The target was a DUF3108 domain-containing protein from Caulobacteraceae.

Target sequence: MLSLIIALLATVAPPEGEKTWQGKLCAHDPGRNILVGADTYYSYGAAKVWAIRSDKLILVDQARLKGARDKTFYVNNEPVTLNGKTFVKYGLPRVLTAAELNPRPFGARDGVPFYLAKEDLGAEVAYLLTQPVGCEFQPYVVKR

Starting minibinder: QSKLSKDSQDLLIQIFDNKKKQQAAAGQPSKEDIDEMKKAIINYAKPQLSPKELEEFIKKLDQ

Modelled complex:
């Protein structure tokens, strides 16, 4: 496997000279339909996010960096139907790790996925991905 | 007329928001670091937005 490692090390490095800030990313992977977490550099002088994967920096497609922050249903606190039940916004956004959540979405609204806590069988709290940069999620609770 | 896409504007807002929140959570925010990052973001965005678009963008940065 040494030759595979050498081939991976030949991947193009990110552009030099960028001002960066280090943080977390939680992004939906549409191809596999799962939540993926990564350590990242945010390039704030160029509107880029670089994921740290296997000792490489991979430029993240901006289409994967959208969350619910500016969605009408979220801003206006509209209830959301998930799995036949009504959920309502509860409390403030929280920072979570991707490992704390079931990577398979529980549902979606306006293209933004909701997730359950890992191994949650009750499905009474769903976490909306509000901001991929920084792994911010908004709790929604089932309305009784 | 805008050269900076809405997606890029949103991303810069997310990056700046994350910086502000992480510094607040650390309990020792640096206004100088925040102002320097804001300045860098505005300098990047300014030549790519109309004056009206820039005013709206700065308003969102300050939310």
């Amino acid at each position: 496997m040494l030759s595979l490692i050498i081939a991976l090390l030949a991947t193009v490095a990110p552009p030099e000279g960028e001002k960066t800030w280090q943080g977390k990313l939680c992004a939906h992977d549409p191809g596999r339909n799962i939540l993926v977490g990564a350590d990242t550099y945010y390039s704030y002088g160029a509107a880029k996010v670089w994921a740290i994967r296997s000792d490489k920096l991979i430029l993240v497609d901006q289409a994967r960096l959208k969350g619910a922050r500016d969605k009408t249903f979220y801003v206006n606190n509209e209830p959301v139907t998930l799995n036949g039940k009504t959920f309502v916004k509860y409390g403030l956004p929280r920072v979570l790790t991707a490992a704390e959540l079931n990577p398979r979405p529980f549902g979606a609204r306006d293209g933004v996925p909701f997730y359950l806590a890992k191994e949650d069988l009750g499905a009474e709290v769903a976490y909306l991905l509000t901001q991929p940069v920084g792994c911010e999620f908004q709790p929604y609770v089932v309305k009784r | 007329q805008s050269k900076l896409s809405k997606d890029s504007q949103d991303l810069l807002i997310q990056i700046f928001d994350n910086k502000k929140k992480q510094q607040a959570a650390a309990g020792q925010p640096s206004k100088e670091d925040i102002d320097e990052m804001k300045k860098a973001i505005i300098n990047y965005a300014k030549p790519q937005l109309s004056p009206k678009e820039l005013e709206e963008f700065i308003k969102k940065l300050d939310q």

None of these binders was made or assayed, so every structure and binding effect is a prediction.

The first step changed binder Leu11 to Val, Asn18 to Val and Met37 to Tyr. Predicted affinity rose, and this became the working design. Asn18 had touched only target Val133, whereas Val18 also reached target Trp21 and Tyr42, a hydrophobic patch that probably suited it better than an amide. Val11 kept target Ala47 and Leu65, trading Lys48 and Val49 for Gln62. On the second helix, Tyr37 lay against target Trp21 and Tyr44, as methionine had.

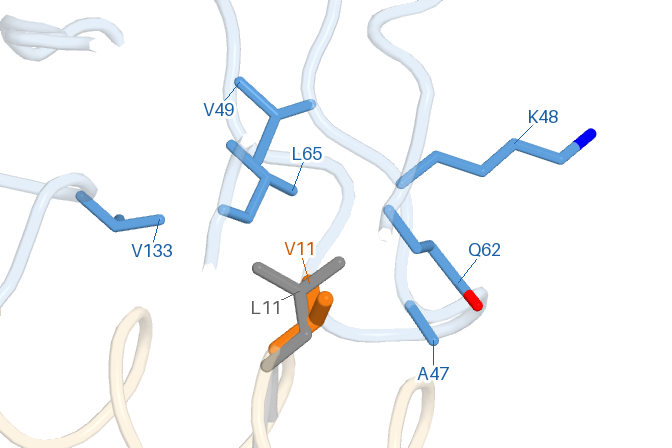
Leu11 to Val, with the old side chain gray, the new one orange and target residues, including Ala47, Gln62 and Leu65, blue. In every panel, a dashed line is a polar contact in that particular model; a bond that most other predictions lack is treated as absent in the text.

Next came Asp10 to Gln, Ile15 to Ala and Val18 to Ile. The variant ranked far lower. It could not be placed reliably on the target, leaving no new contacts to read. Ile15 had rested on target Tyr42 and Tyr44, so the much smaller alanine may have left a gap beside those rings.

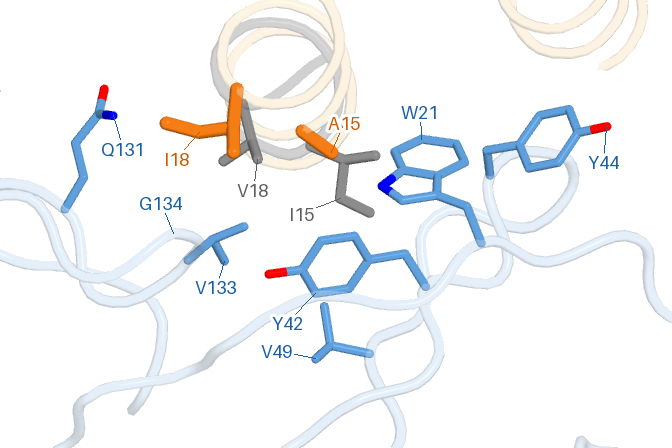
Val18 to Ile and Ile15 to Ala, near target Trp21, Tyr42, Tyr44 and Val133.

Changing binder Gln14 to Ile, Tyr44 to Asn and Lys60 to Asp was computed to be strongly unfavorable. Gln14 had hydrogen-bonded to the backbone of target Leu65 and Val133, both in loops. Isoleucine still lay against target Gln131 and Val133, but its hydrocarbon side chain could not form those bonds, a likely cost. Asn44 kept target Gly45 but lost Ala46, and Asp60 gave up only a glancing contact.

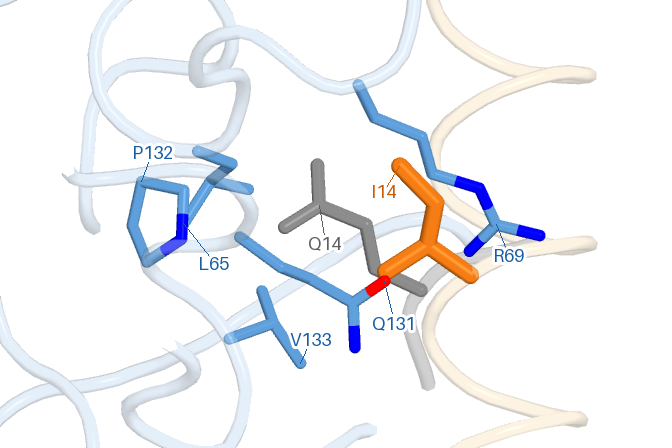
Gln14 to Ile, among target Leu65, Arg69, Gln131 and Val133.

With Val11 to Leu, Lys19 to Arg and Ile41 to Ala, predicted affinity was essentially unchanged, and the working design stayed. Leu11 regained target Val49 and Arg19 reached target Tyr44, while Ala41 lost that ring and binder Val18 lost target Trp21. These gains and losses may have cancelled out.

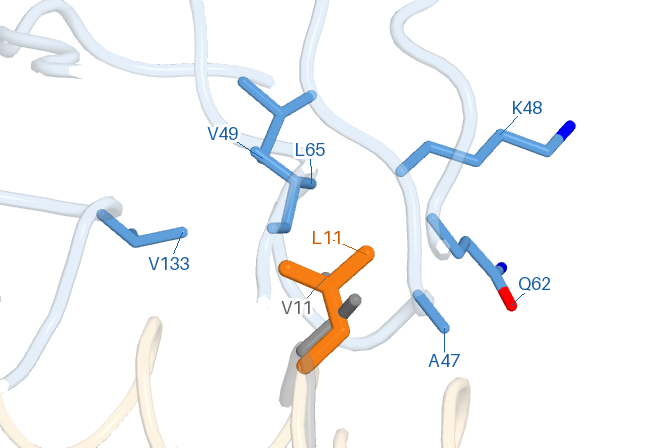
Val11 to Leu, beside target Ala47, Val49, Gln62 and Leu65.

The following step combined Asp7 to Arg, Val11 to Ala and Leu12 to Gln. By the model, this binder was far less likely to bind, and no dependable pose emerged. Asp7 had formed a salt bridge with target Lys66, which arginine would be expected to repel. The other replacements probably thinned the hydrophobic cover over target Ala47.

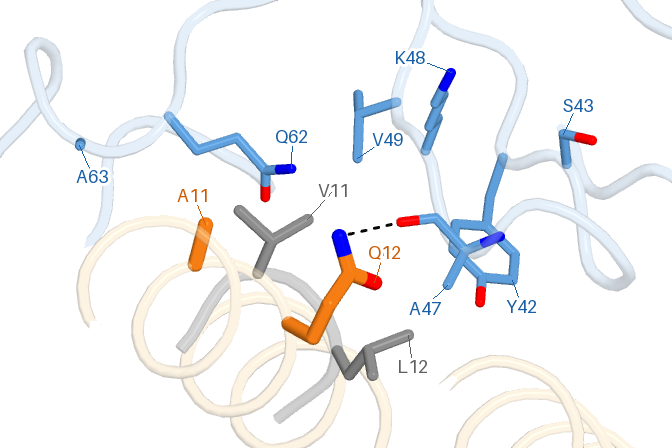
Val11 to Ala and Leu12 to Gln, near target Ala47, Val49 and Gln62.

After Leu12 to Ala, Ile15 to Asn and Ile41 to Val, predicted affinity fell steeply. Ala12 only grazed target Ala47, and neither Asn15 nor Val41 kept target Tyr44. The binder shifted, with Asn15 hydrogen-bonding to target Gln62 and Asp7 losing its salt bridge to target Lys66. Removing so much nonpolar bulk may have unseated the first helix.

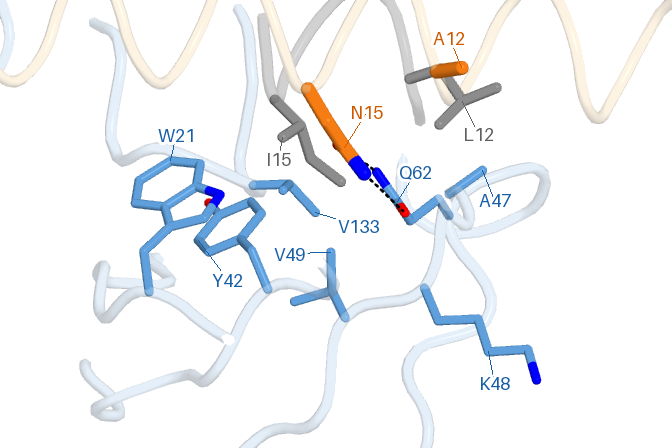
Ile15 to Asn and Leu12 to Ala, with target Tyr42, Ala47 and Gln62.

Ser8 to Glu, Asp10 to Glu, Ile15 to Leu and Lys19 to Phe were tried together. The variant ranked higher and became the working design. Glu10, one carbon longer than aspartate, formed a salt bridge with target Arg69, though it remained near the like charge of target Asp70. Leu15 kept target Tyr42 and exchanged Tyr44 for Trp21 and Val133, while Phe19 brought an aromatic ring to that same tryptophan. Glu8 lay against target Ala47 and Gln62, and the unchanged Tyr37 gained a hydrogen bond to the backbone of target Ser43. Both charge pairing and hydrophobic fit may have helped, but neither was isolated.

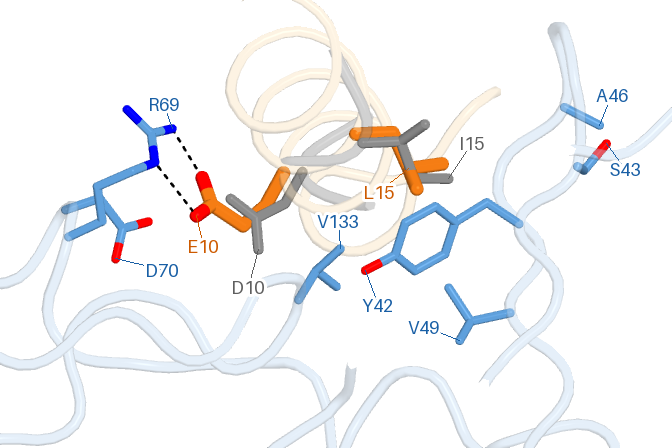
Ile15 to Leu and Asp10 to Glu, with target Tyr42, Arg69, Asp70 and Val133.

Another step changed Gln14 to Met, Val18 to Gln, Phe19 to Met and Tyr37 to Trp. Predicted affinity decreased sharply. Met14 lacked glutamine's bonds to the target backbone, Met19 left target Trp21, and Trp37 kept tyrosine's aromatic neighbors without its hydrogen bonds. Gln18 made new hydrogen bonds to target Val133 and Glu136, apparently too little to compensate.

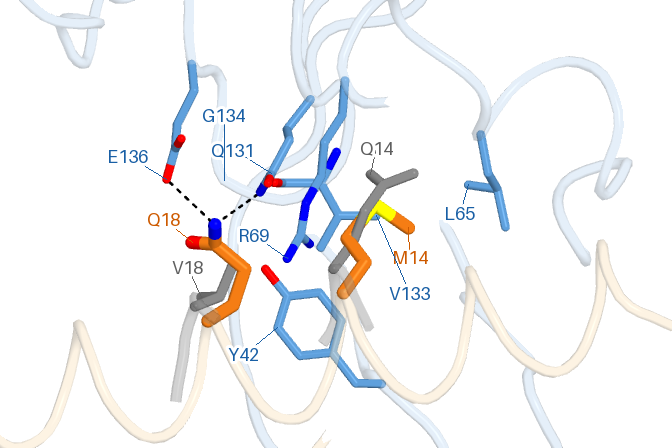
Val18 to Gln and Gln14 to Met, near target Leu65, Gln131, Val133 and Glu136.

The binder carrying Asp7 to Asn, Gln14 to Arg and Tyr44 to Met ranked far below the working design. Neutral Asn7 lost the salt bridge to target Lys66. Arg14 gave up the backbone bonds and put a positive charge beside target Arg69, whose pairing with binder Glu10 also disappeared. Met44 lost target Ala46. Poorer charge matching probably compounded the loss of hydrogen bonds.

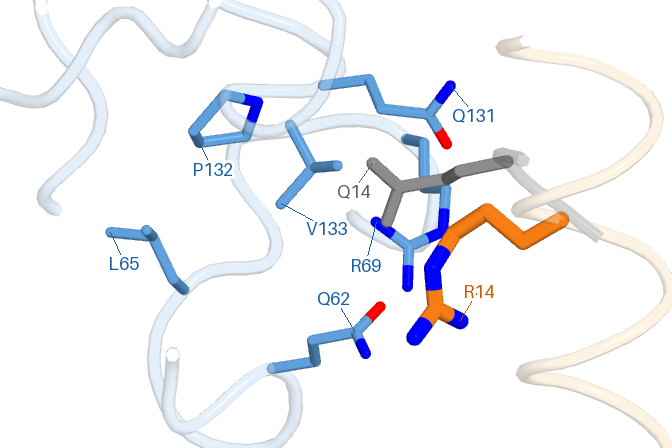
Gln14 to Arg, beside target Leu65, Arg69 and Gln131.

Glu8 to Asp, Val11 to Phe, Val18 to Gln and Tyr37 to Phe followed, and were computed to be very unfavorable. The binder's placement was uncertain, so only the old contacts offered clues. Phenylalanine may have been too bulky for the site between target Ala47, Gln62 and Leu65, while Gln18 put a polar group where valine had met target Trp21 and Val133.

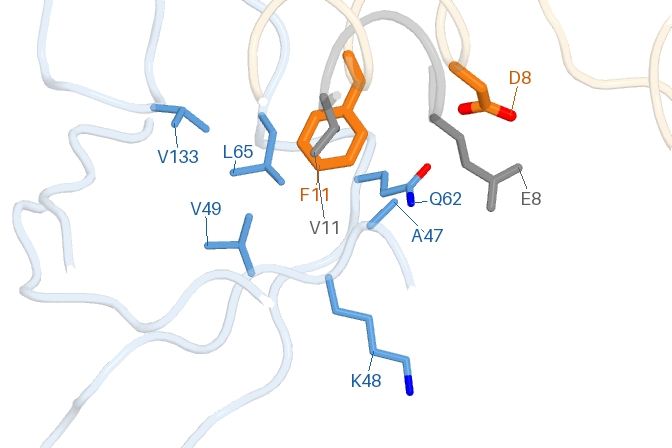
Val11 to Phe and Glu8 to Asp, near target Ala47, Gln62 and Leu65.

Val11 to Asp, Glu36 to Val and Tyr37 to Ile made binding far less likely, by the model. No trustworthy complex resulted. Burying a charge against target Ala47 and Leu65 would probably be costly, and isoleucine offered neither the ring nor the hydroxyl of Tyr37. Glu36 had only brushed the target.

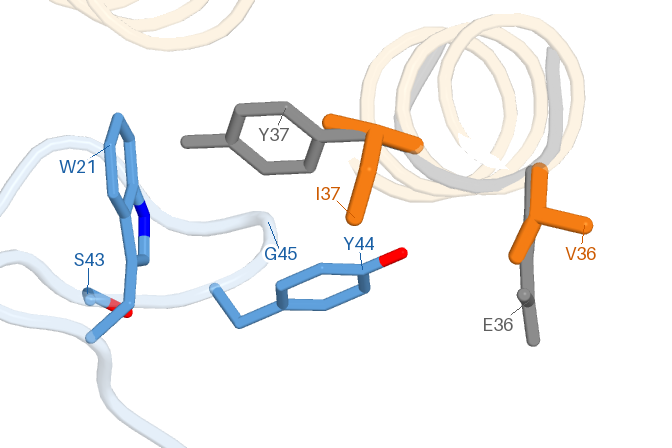
Tyr37 to Ile and Glu36 to Val, laid onto the earlier design's pose beside target Trp21, Ser43 and Tyr44.

With Glu8 to Met, Gln14 to Leu and Glu36 to Val, predicted affinity fell a long way. Leu14 touched only target Gln131, Met8 lost target Ala47, and binder Glu10 no longer paired with target Arg69. Leucine's size was close to glutamine's, suggesting that filling this site was no substitute for hydrogen bonding, although the other replacements may have contributed.

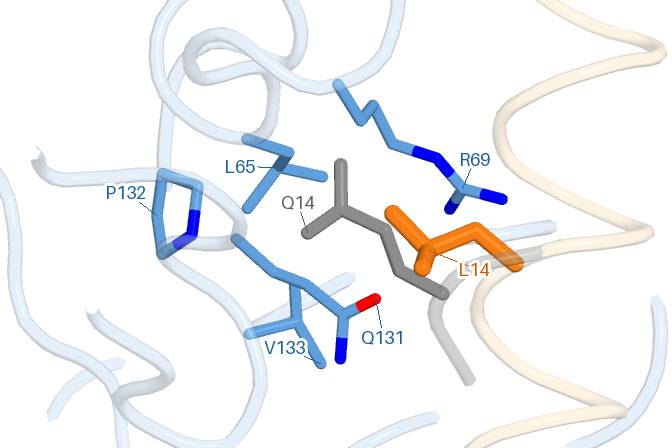
Gln14 to Leu, among target Leu65, Arg69, Gln131 and Val133.

The next step introduced Asp17 to Asn, Glu32 to Lys and Phe57 to Leu. Predicted affinity increased, and all three entered the working design. Asp17 had hydrogen-bonded to target Gln131 while sitting near negatively charged target Glu136. Asparagine kept the bond without the charge, plausibly relieving repulsion. Binder positions 32 and 57 made no lasting target contact before or after, though indirect effects could not be excluded.

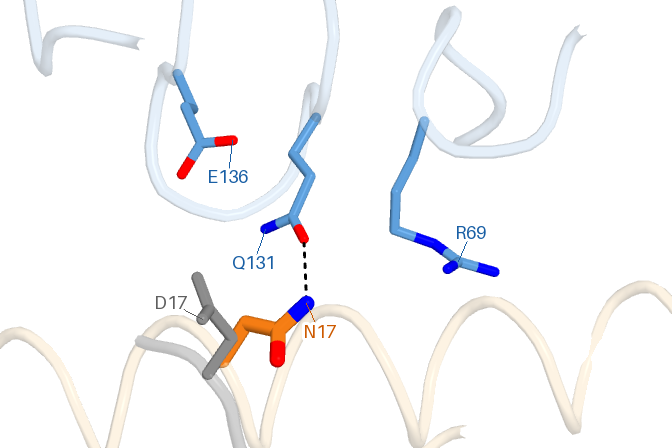
Asp17 to Asn, with target Arg69, Gln131 and Glu136.

Changing binder Gln14 to Phe, Asp33 to Leu and Tyr44 to Leu gave a design that ranked much lower. Its pose was unreliable. Phenylalanine could not supply glutamine's hydrogen bonds and may have crowded the target loops, while Leu44 may have covered target Gly45 and Ala46 less well than a flat ring.

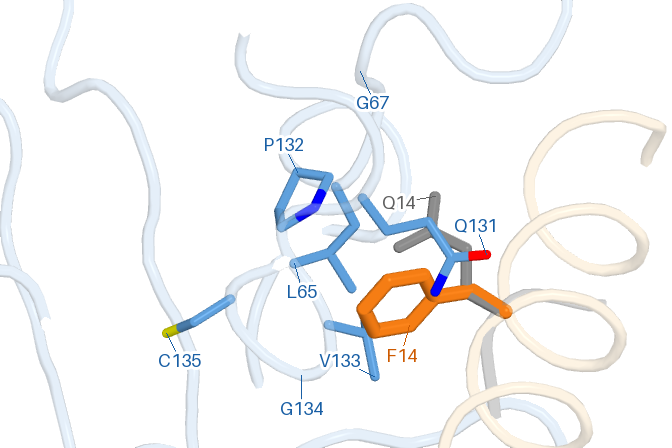
Gln14 to Phe, laid onto the earlier design's pose near target Leu65, Gln131 and Val133.

Then came Glu10 to Asp, Asn17 to Lys and Val18 to Asn, a combination computed to be highly unfavorable. The model found no convincing placement. Positions 10 and 18 reverted to their starting residues, probably sacrificing contact with target Arg69 and Trp21, respectively. Lys17 might have paired with target Glu136, but could also have been repelled by target Arg69.

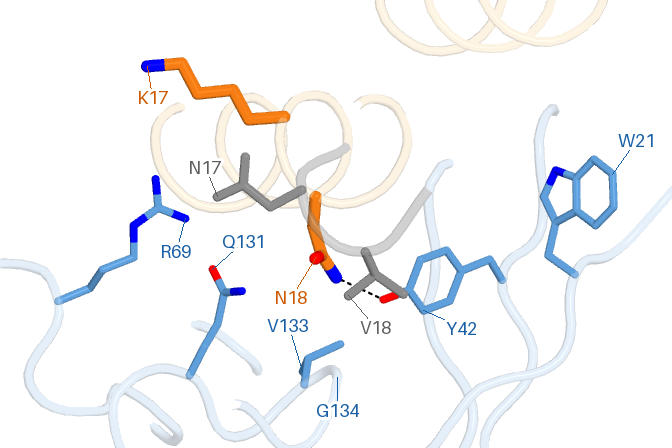
Val18 to Asn and Asn17 to Lys, near target Trp21, Arg69, Gln131 and Val133.

After Lys21 to Tyr, Asp33 to Tyr and Tyr37 to Phe, predicted affinity decreased. Tyr21 traded a salt bridge with target Glu136 for contact with target Val95, and Tyr33 found no stable partner. Phe37 still lay against target Trp21 and Tyr44, but the hydrogen bonds to them and to target Ser43 were gone. Binder Glu10 also lost target Arg69, so several missing polar contacts could have been responsible.

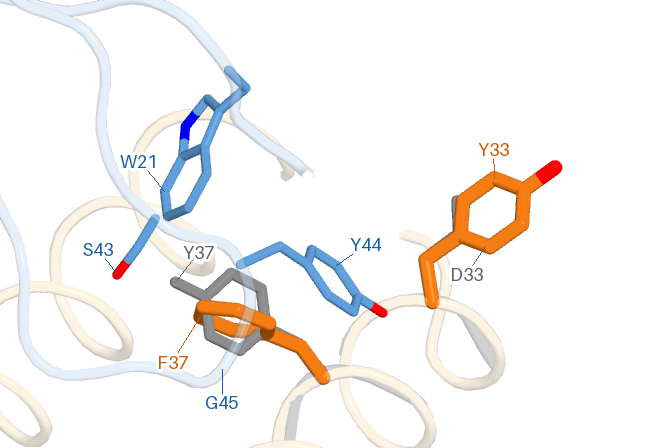
Tyr37 to Phe and Asp33 to Tyr, beside target Trp21, Ser43 and Tyr44.

The best design overall ranked far higher than the start, with a confidently predicted interface. It carried Ser8 to Glu, Asp10 to Glu, Leu11 to Val, Ile15 to Leu, Asp17 to Asn, Asn18 to Val, Lys19 to Phe, Glu32 to Lys, Met37 to Tyr and Phe57 to Leu.

Final minibinder: QSKLSKDEQEVLIQLFNVFKKQQAAAGQPSKKDIDEYKKAIINYAKPQLSPKELEELIKKLDQ

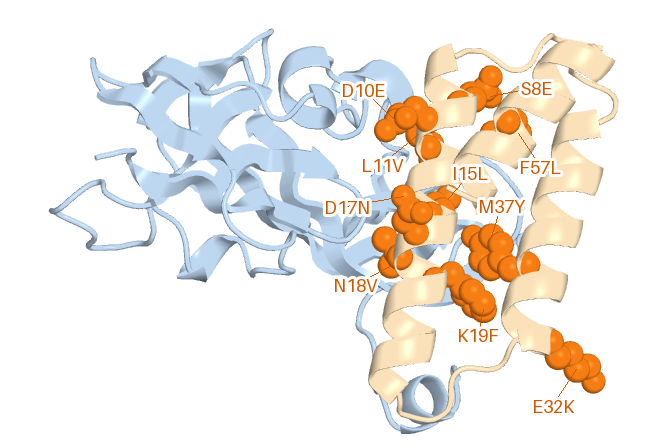
The whole final complex, with the target pale blue, the binder pale orange and side chains that differ from the start as orange spheres.

Because replacements always came in groups, preferences at single positions remained inferences. The predictions favored a first helix with medium-sized hydrophobic side chains along its binding face: Val or Leu at 11 against target Ala47 and Leu65, and Leu15 and Val18, flanked by Phe19, over the patch of target Trp21, Tyr42 and Val133. Among them they favored Gln14, hydrogen-bonded to the target backbone; every variant lacking it ranked far lower. On the second helix they favored Tyr37, combining ring packing with hydrogen bonds. Binder Tyr44 covered target Gly45 and Ala46, but was only ever replaced alongside Gln14, leaving its importance uncertain.

Around this center, the predictions favored matched charges, with binder Asp7, Glu10 and Lys21 facing target Lys66, Arg69 and Glu136, respectively, and neutral Asn17 at target Gln131. They disfavored designs with a tiny, aromatic or charged residue at binder position 11, a small or polar one at 15, an amide at 18, or a positive charge at 7, 14 or 17.